The binder covers a mostly helical surface of CpxP, a periplasmic repressor from Enterobacterales. In the starting complex, this surface combines nonpolar side chains, several arginines and a short loop containing threonine, aspartate and isoleucine. The binder is a helical miniprotein of 94 residues. All structures and binding outcomes here are computed predictions, with no measured affinity behind them.

Target sequence: MRHLCALAISSLFIVSTGYAQSVETEHKDQINQPCTTNDSLTQRIQSHMFDGIELSESQRQRMRDLTDQFRFRHSTTDIGDLKAMQKLTLSPDFDETAVRNQAQKIADEQVKLQVEMAHVRNQIYGLLTSSQKNQVQQNYEYRIDNLCDIKELQ

Starting binder sequence: GIAEELADRLAERYEEVGPNGFDVDEFEEVTAEFLEEKEDEYSDEELSKLALAVSYFMQYNGEYFFLMLALAPPGDTAPFNIFLEKIEEIAEEL

Computed backbone of the complex, before any changes:
């Protein structure tokens, strides 16, 4: 059961980070993860957007106003899609067309989310000064370079 | 319950390390430590459900959550209340 907990987290999030399959496994897998992994790596880079940047109160408020247009995704529909995929996967008669359609639906929602988040960050980037914009670019470059440093140590 | 305990643990670490120290890696480390620490207190089913809810949250809401943390007033832990509310909604549906 502990193994199943870690695998469940891995299937949604940890393919790129090696979360909690066990503390032991997580540490090993984390070090060995390739630089080209999915959503988790994107979040790692994006979470450092403002490193070393002092935002003014005016900037912060305008940026918060921009993000208020977006809401945390309600999980009801997305959970149903994952359950539908599970049901198809466990079927004794594999229906490739139905699986493809369900997978496409899940993928379309992810694309929509990524476009929304890119748009928000683009609008936020537009509120930065030229110096702050340069710092954001450096922050992204630094994080990408350091992900590959971990890979080279293997 | 267990979700509230995790949200409290995350907020506590955020206050300890500050906004610049609380990134995705720190979030994942605290969550992993919490799940291991609670192995004898909660059933495997409860821990699995929490772990799945956190993974789902991070996949669909994580980027938004960290953006909210970065833009929140310094020391404001209100985003962790939103995290808790969302985790409980997800767990209810699981």
């Amino acid at each position: 059961m502990r193994h199943l907990c870690a695998l469940a987290i891995s299937s949604l999030f940890i393919v790129s980070t090696g979360y909690a399959q066990s503390v032991e496994t997580e540490h090993k897998d984390q070090i060995n993860q390739p630089c080209t992994t999915n959503d988790s790596l994107t979040q790692r880079i994006q979470s450092h957007m403002f490193d070393g940047i002092e935002l003014s109160e005016s900037q912060r408020q305008r940026m918060r106003d921009l993000t208020d247009q977006f809401r945390f995704r309600h999980s009801t529909t997305d959970i149903g899609d994952l359950k539908a995929m599970q049901k198809l996967t466990l079927s004794p008669d594999f229906d490739e067309t139905a699986v493809r359609n369900q997978a496409q639906k899940i993928a379309d929602e992810q694309v929509k989310l990524q476009v929304e988040m890119a748009h928000v960050r683009n609008q936020i980037y537009g509120l930065l000064t030229s110096s702050q914009k340069n710092q954001v670019q450096q922050n992204y470059e630094y994080r990408i370079d350091n992900l590959c440093d971990i890979k080279e140590l293997q | 319950g267990i979700a509230e305990e995790l949200a409290d643990r995350l907020a506590e670490r955020y206050e300890e390390v500050g906004p610049n120290g609380f990134d995705v890696d720190e979030f994942e480390e605290v969550t992993a430590e919490f799940l291991e620490e609670k192995e004898d207190e909660y059933s495997d089913e409860e821990l699995s459900k929490l772990a799945l809810a956190v993974s789902y949250f991070m996949q669909y809401n994580g980027e938004y959550f960290f953006l909210m943390l970065a833009l929140a007033p310094p020391g404001d832990t209100a985003p962790f209340n939103i995290f808790l509310e969302k985790i409980e909604e997800i767990a209810e549906e699981l």

Each variant is made from, and compared with, the reference, meaning the best design so far. All replacements are in the binder.

The sequence containing p.Leu67Ala and p.Pro73Glu is predicted to bind the target far more loosely. Binder Leu67, in helix 3, rests against target Thr67 and Ile124, whereas alanine only grazes the threonine, and binder Ala70 and Leu71 also lose target Phe50. The new loop glutamate forms a salt bridge with target Arg64 but lies near the like-charged Glu57. Lost nonpolar contact and charge repulsion could both contribute.

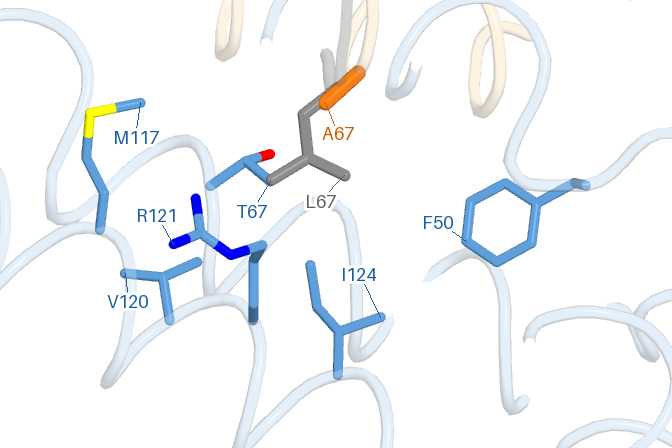
The p.Leu67Ala site, with the old side chain in gray, the new one in orange and target residues, including Phe50, Thr67 and Ile124, in blue. These views use one predicted model apiece and draw its polar contacts as dashes; the text counts only contacts that most of the models share.

Under p.Ser48Glu, p.Glu63Pro and p.Ala70Phe, the interface is expected to become weaker. Binder position 48 makes no lasting contact with either side chain. Proline at 63 keeps target Met117 but gives up the salt bridge to Arg121, and may strain helix 3. Phenylalanine at 70 reaches target Leu55 as well as Phe50, while binder Leu71 loses Phe50, suggesting crowding.

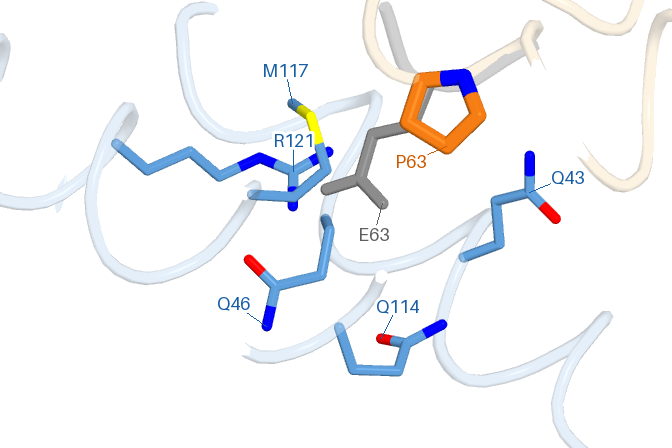
The p.Glu63Pro site with target Gln43, Gln46, Met117 and Arg121.

As for the variant with p.Leu52Gln and p.Ile82Leu, it binds about as well as the reference in the prediction. Binder position 52 loses a faint contact with target Leu12, and position 82, in helix 4, gains one with target Arg71. The binder shifts on the target, but both positions appear peripheral.

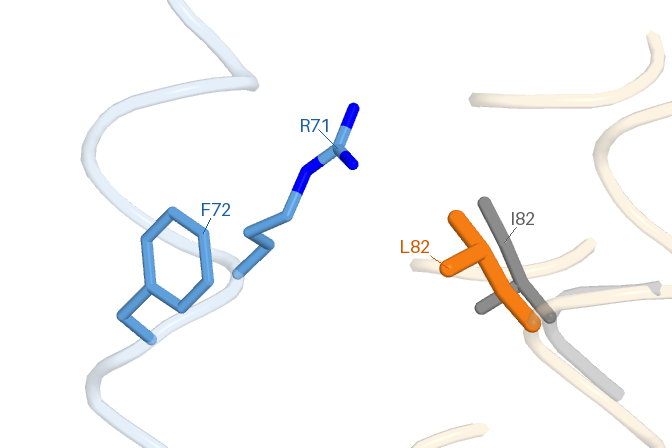
The p.Ile82Leu site with target Arg71 and Phe72.

Once p.Tyr56His, p.Ile82Asp and p.Glu93Gln are introduced, the design becomes a tighter predicted binder, and this variant is the new reference. Histidine at 56 stays against target Ile79, adds Thr77, and hydrogen-bonds to the backbone of Asp78 instead of Ile79. Glutamine at 93 trades a hydrogen bond to target Thr76 for bonds to the backbone of Thr77 and Ile79. Unlike glutamate, its amide can donate to backbone carbonyls, which may suit an exposed loop. Binder Asp82 only skims target Arg71. The individual contributions are not separated.

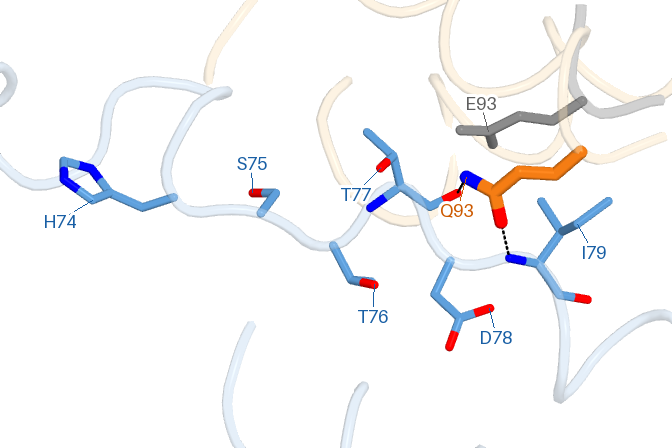
The p.Glu93Gln site with the target stretch from His74 to Ile79.

Applied to this binder, p.Phe66Tyr, p.Leu71Met and p.Gln93Met are predicted to be strongly detrimental to binding. Tyrosine at 66 gains target Ser47. Methionine at 71 retains target Phe50 and Met63 and reaches Thr67 and Ile124, but loses both side-chain contact and a backbone hydrogen bond with Arg64. Methionine at 93 cannot reproduce the amide's bonds to the target loop. The new contacts apparently do not make up for these losses.

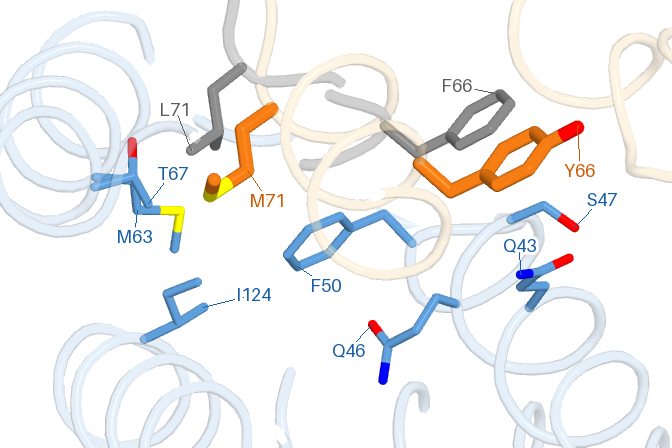
The p.Leu71Met and p.Phe66Tyr sites with target Ser47, Phe50, Met63, Thr67 and Ile124.

For p.Tyr64Trp with p.Asp82Ile, the computed consequence for complex formation is little or no difference. The larger ring at 64 lies against target Phe70 and Arg71, and the restored isoleucine also meets Arg71, but binder Leu67 loses target Thr67. The neutral result suggests that the aspartate at 82 is not essential to the earlier gain.

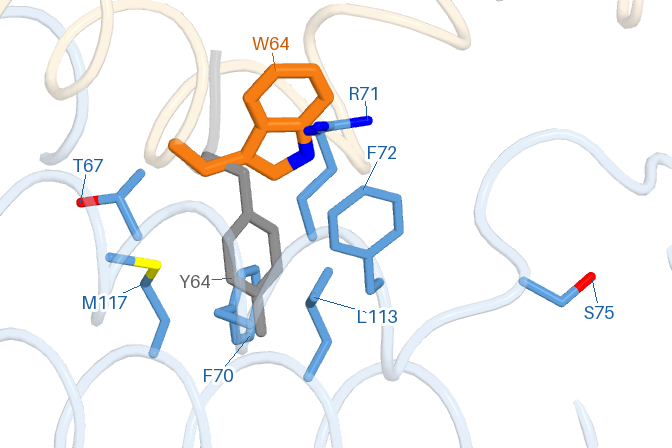
The p.Tyr64Trp site with target Thr67, Phe70, Arg71 and Met117.

The sequence containing p.Tyr60Leu, p.Leu67Val and p.Glu89Gln binds much more loosely in the model. Leucine at 60 keeps target Thr76 and adds Thr77 and Leu82, while glutamine at 89 hydrogen-bonds to Thr77. Valine at 67, shorter than leucine and less suited to a helix, exchanges target Thr67 and Ile124 for Met117. The binder moves, and its Asp23 separates from target His48. As with alanine, shortening position 67 is a plausible cause, though not an isolated one.

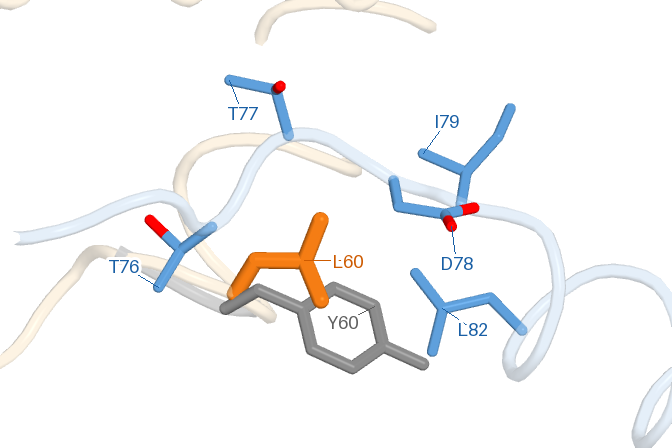
The p.Tyr60Leu site with target Thr76, Thr77, Ile79 and Leu82, the old binder being laid onto the new pose.

Under p.Glu39Ala and p.Tyr60Thr, the modelled interface weakens. Alanine at 39 picks up target Arg2. Threonine at 60 loses the tyrosine's contact with target Thr76 and only brushes His74 and Leu113. Binder Gln93 also loses its bonds to the backbone of target Thr77 and Ile79, so the aromatic ring may help hold that loop in register.

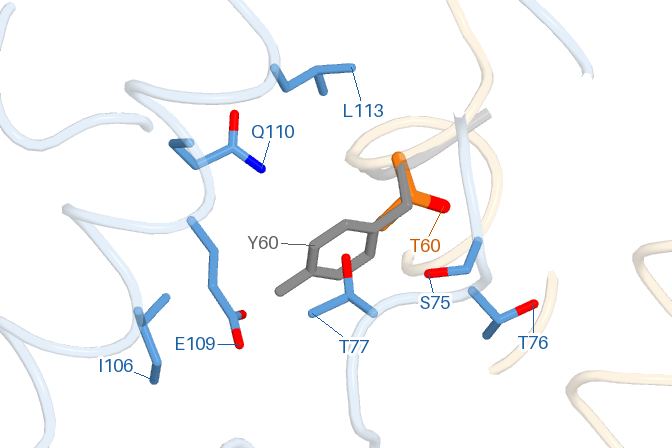
The p.Tyr60Thr site with target Thr76, Thr77, Gln110 and Leu113.

With p.Phe27Met, p.Leu67Glu and p.Leu94Tyr, the variant is predicted to bind worse. Binder position 27 stays clear of the target, and position 94 touches target Ile79 as before. Glutamate at 67 keeps target Thr67 and Ile124, adds Met117 and forms a salt bridge with Arg121, while the binder shifts. The cost of burying a carboxylate among largely nonpolar neighbors may outweigh that bridge.

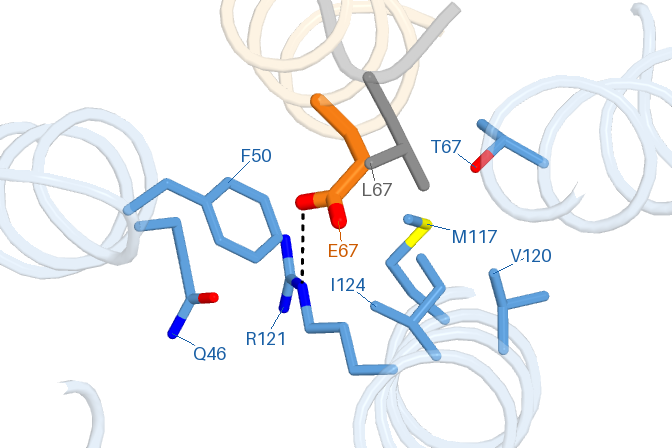
The p.Leu67Glu site with target Thr67, Met117, Arg121 and Ile124.

Once p.Phe27Met, p.Gln59Leu and p.Asp82Ile are introduced, the design is expected to be neither a tighter nor a weaker binder. Position 59 exchanges a backbone hydrogen bond with target Gln110 for light contact with Gln43 and Gln110. Binder positions 27 and 82 remain off or at the edge of the interface. Since Met27 is tolerated here, it is an unlikely source of the preceding loss.

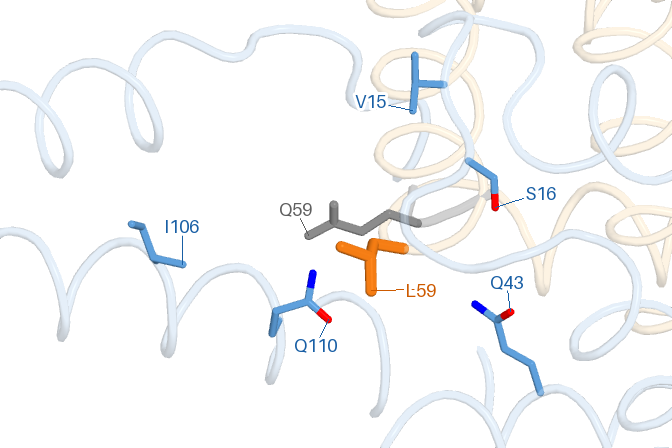
The p.Gln59Leu site with target Gln43, Ile106 and Gln110.

Applied to the reference, p.Asp23Thr, p.Val24Asn and p.Ala32Leu are predicted to be neutral for binding. Position 23 loses its hydrogen bond to target His48, and position 24 leaves target Gln43 and Arg44. Leucine at 32, in helix 2, newly reaches target Ile9 and Phe13. Either the lost contacts matter little or the added nonpolar contact offsets them.

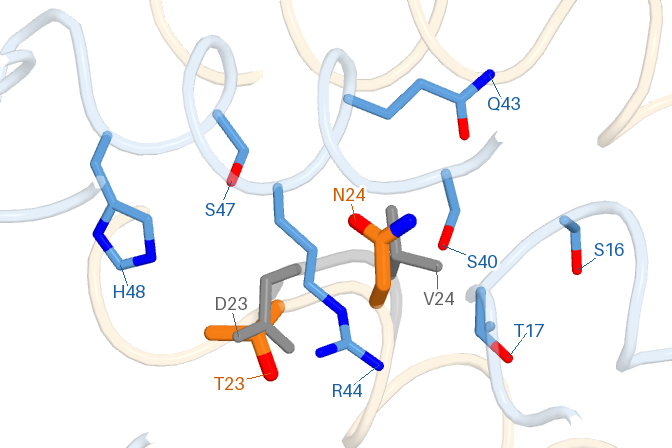
The p.Val24Asn and p.Asp23Thr sites with target Gln43, Arg44 and His48.

For p.Glu63Pro with p.Leu71Phe, the predicted consequence is a loss of binding. Proline retains target Met117, and because binder Glu63 has no salt bridge in this reference, disturbance of the helix is a likelier cost than lost charge. Phenylalanine at 71 adds target Leu55 and Ile124 but keeps only its backbone bond to Arg64, and binder Ala70 loses target Phe50. The ring may be too bulky for this site.

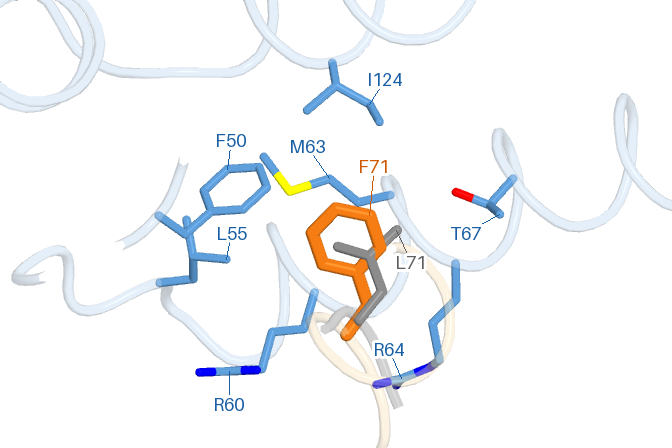
The p.Leu71Phe site with target Phe50, Leu55, Met63, Arg64 and Ile124.

The sequence containing p.Tyr64Val, p.Ala70Trp and p.Pro73Glu is expected to bind more loosely. Valine at 64 meets target Phe72 and Met117. Tryptophan at 70 extends beyond target Phe50 to Ile53, Leu55 and Ile124, while glutamate at 73 again bridges to target Arg64 close to Glu57. The binder is displaced and loses its Asp23 bond to target His48. Excess bulk at 70 and repulsion at 73 would each fit the earlier variants.

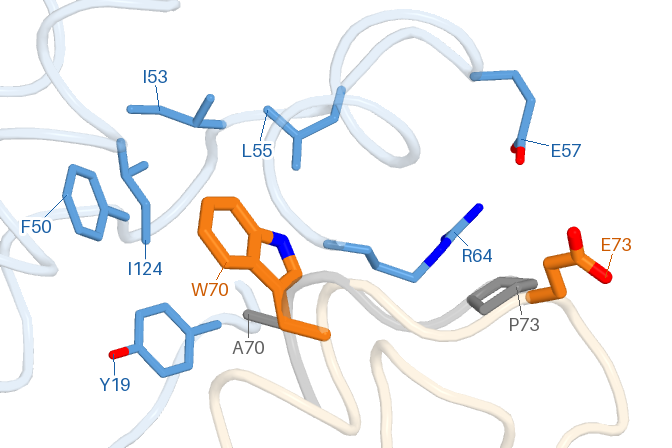
The p.Ala70Trp and p.Pro73Glu sites with target Phe50, Ile53, Leu55, Glu57 and Arg64.

Under p.Glu28Met and p.Glu63Asp, the computed interface becomes stronger, and this variant takes over as the reference. Methionine at 28 exchanges a salt bridge with target Arg44 for contact with Phe13. Aspartate at 63 keeps target Met117 and restores the salt bridge to Arg121, perhaps because the shorter side chain positions its charge better. The binder resettles, with its His56 and Asn61 hydrogen-bonding to target Thr76 and its Tyr60 reaching Leu113.

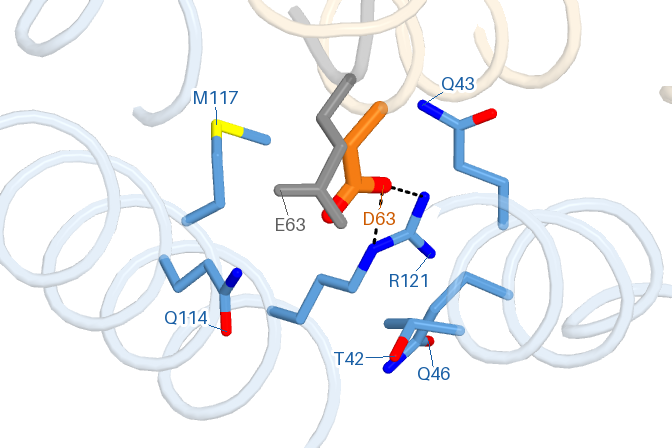
The p.Glu63Asp site with target Gln46, Gln114, Met117 and Arg121.

As for the variant with p.Asp25Glu, p.Tyr60Thr and p.Leu71Ile, its predicted binding is poorer. Position 25 keeps its salt bridge to target Arg44. Threonine at 60 bonds to the backbone of target Thr76 but no longer reaches Gln110 or Leu113. In the shifted complex, isoleucine at 71 and binder Leu67 both lose target Phe50. Side-chain shape, beyond hydrophobicity alone, therefore seems to matter at 71.

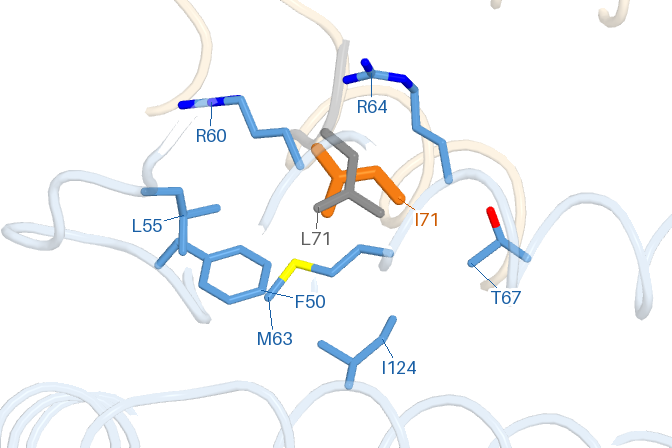
The p.Leu71Ile site with target Phe50, Met63, Arg64 and Thr67.

Once p.Asn20Ser and p.Met28Glu are introduced, predicted affinity is essentially unchanged. Serine at 20 drops weak contacts around target His48 and Asp51. Glutamate at 28 keeps target Phe13 and regains the bridge to Arg44. Because Met28 can be reverted without evident cost, Asp63 is the more probable source of the reference's improvement.

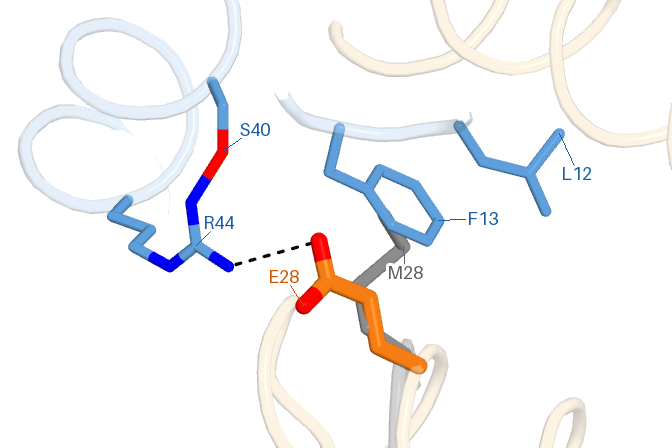
The p.Met28Glu site with target Leu12, Phe13 and Arg44.

Applied to this binder, p.Glu29Arg, p.Tyr60Leu and p.Glu89Lys are predicted to be detrimental. Position 29 stays away from the target. Leucine at 60 touches target Thr76 and Thr77 but loses Gln110 and Leu113, and lysine at 89 lacks the glutamate's hydrogen bond to Thr77. Binder His56 also loses its bond to the backbone of target Thr76. The result again suggests a role for the tyrosine ring.

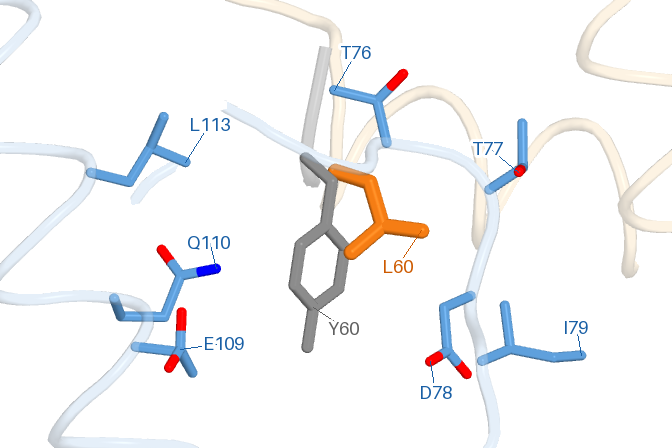
The p.Tyr60Leu site with target Thr76, Thr77, Gln110 and Leu113.

The best design overall carries p.Glu28Met, p.Tyr56His, p.Glu63Asp, p.Ile82Asp and p.Glu93Gln. It is predicted to bind far better than the starting design, with a confidently modelled interface.

Final binder sequence: GIAEELADRLAERYEEVGPNGFDVDEFMEVTAEFLEEKEDEYSDEELSKLALAVSHFMQYNGDYFFLMLALAPPGDTAPFNDFLEKIEEIAEQL

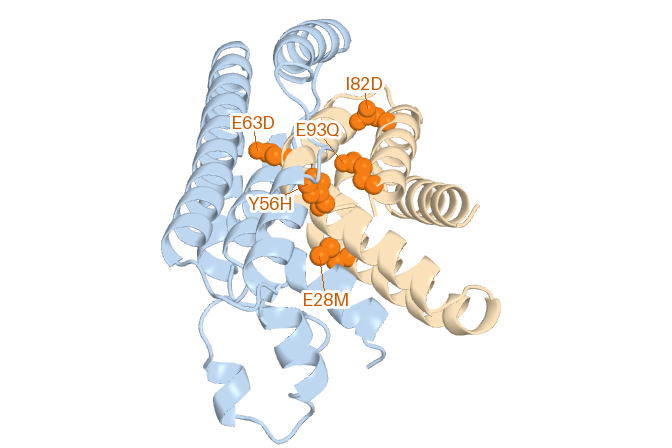
The whole final complex, with the target in pale blue, the binder in pale orange and side chains that differ from the start as orange spheres.

The predictions favor a binder whose helix 3 fits closely against the nonpolar patch around target Phe50, Met63 and Ile124, with leucines at binder positions 67 and 71 and a small alanine at 70. Next to this patch, they favor a short acidic side chain at binder 63, facing target Arg121. The target loop from Thr76 to Ile79 appears best served by hydrogen-bonding side chains such as binder His56, Asn61, Glu89 and Gln93, together with binder Tyr60 spanning from the loop to target Leu113. Binder positions 27, 28, 52 and 82 tolerate the alternatives tried.

The predictions disfavor shortening or charging binder position 67, reshaping 71, enlarging 70, removing the ring at 60, and placing proline at 63 or glutamate at 73 near target Glu57. Each of these was tested alongside other replacements, so the preferences are inferred from recurring patterns.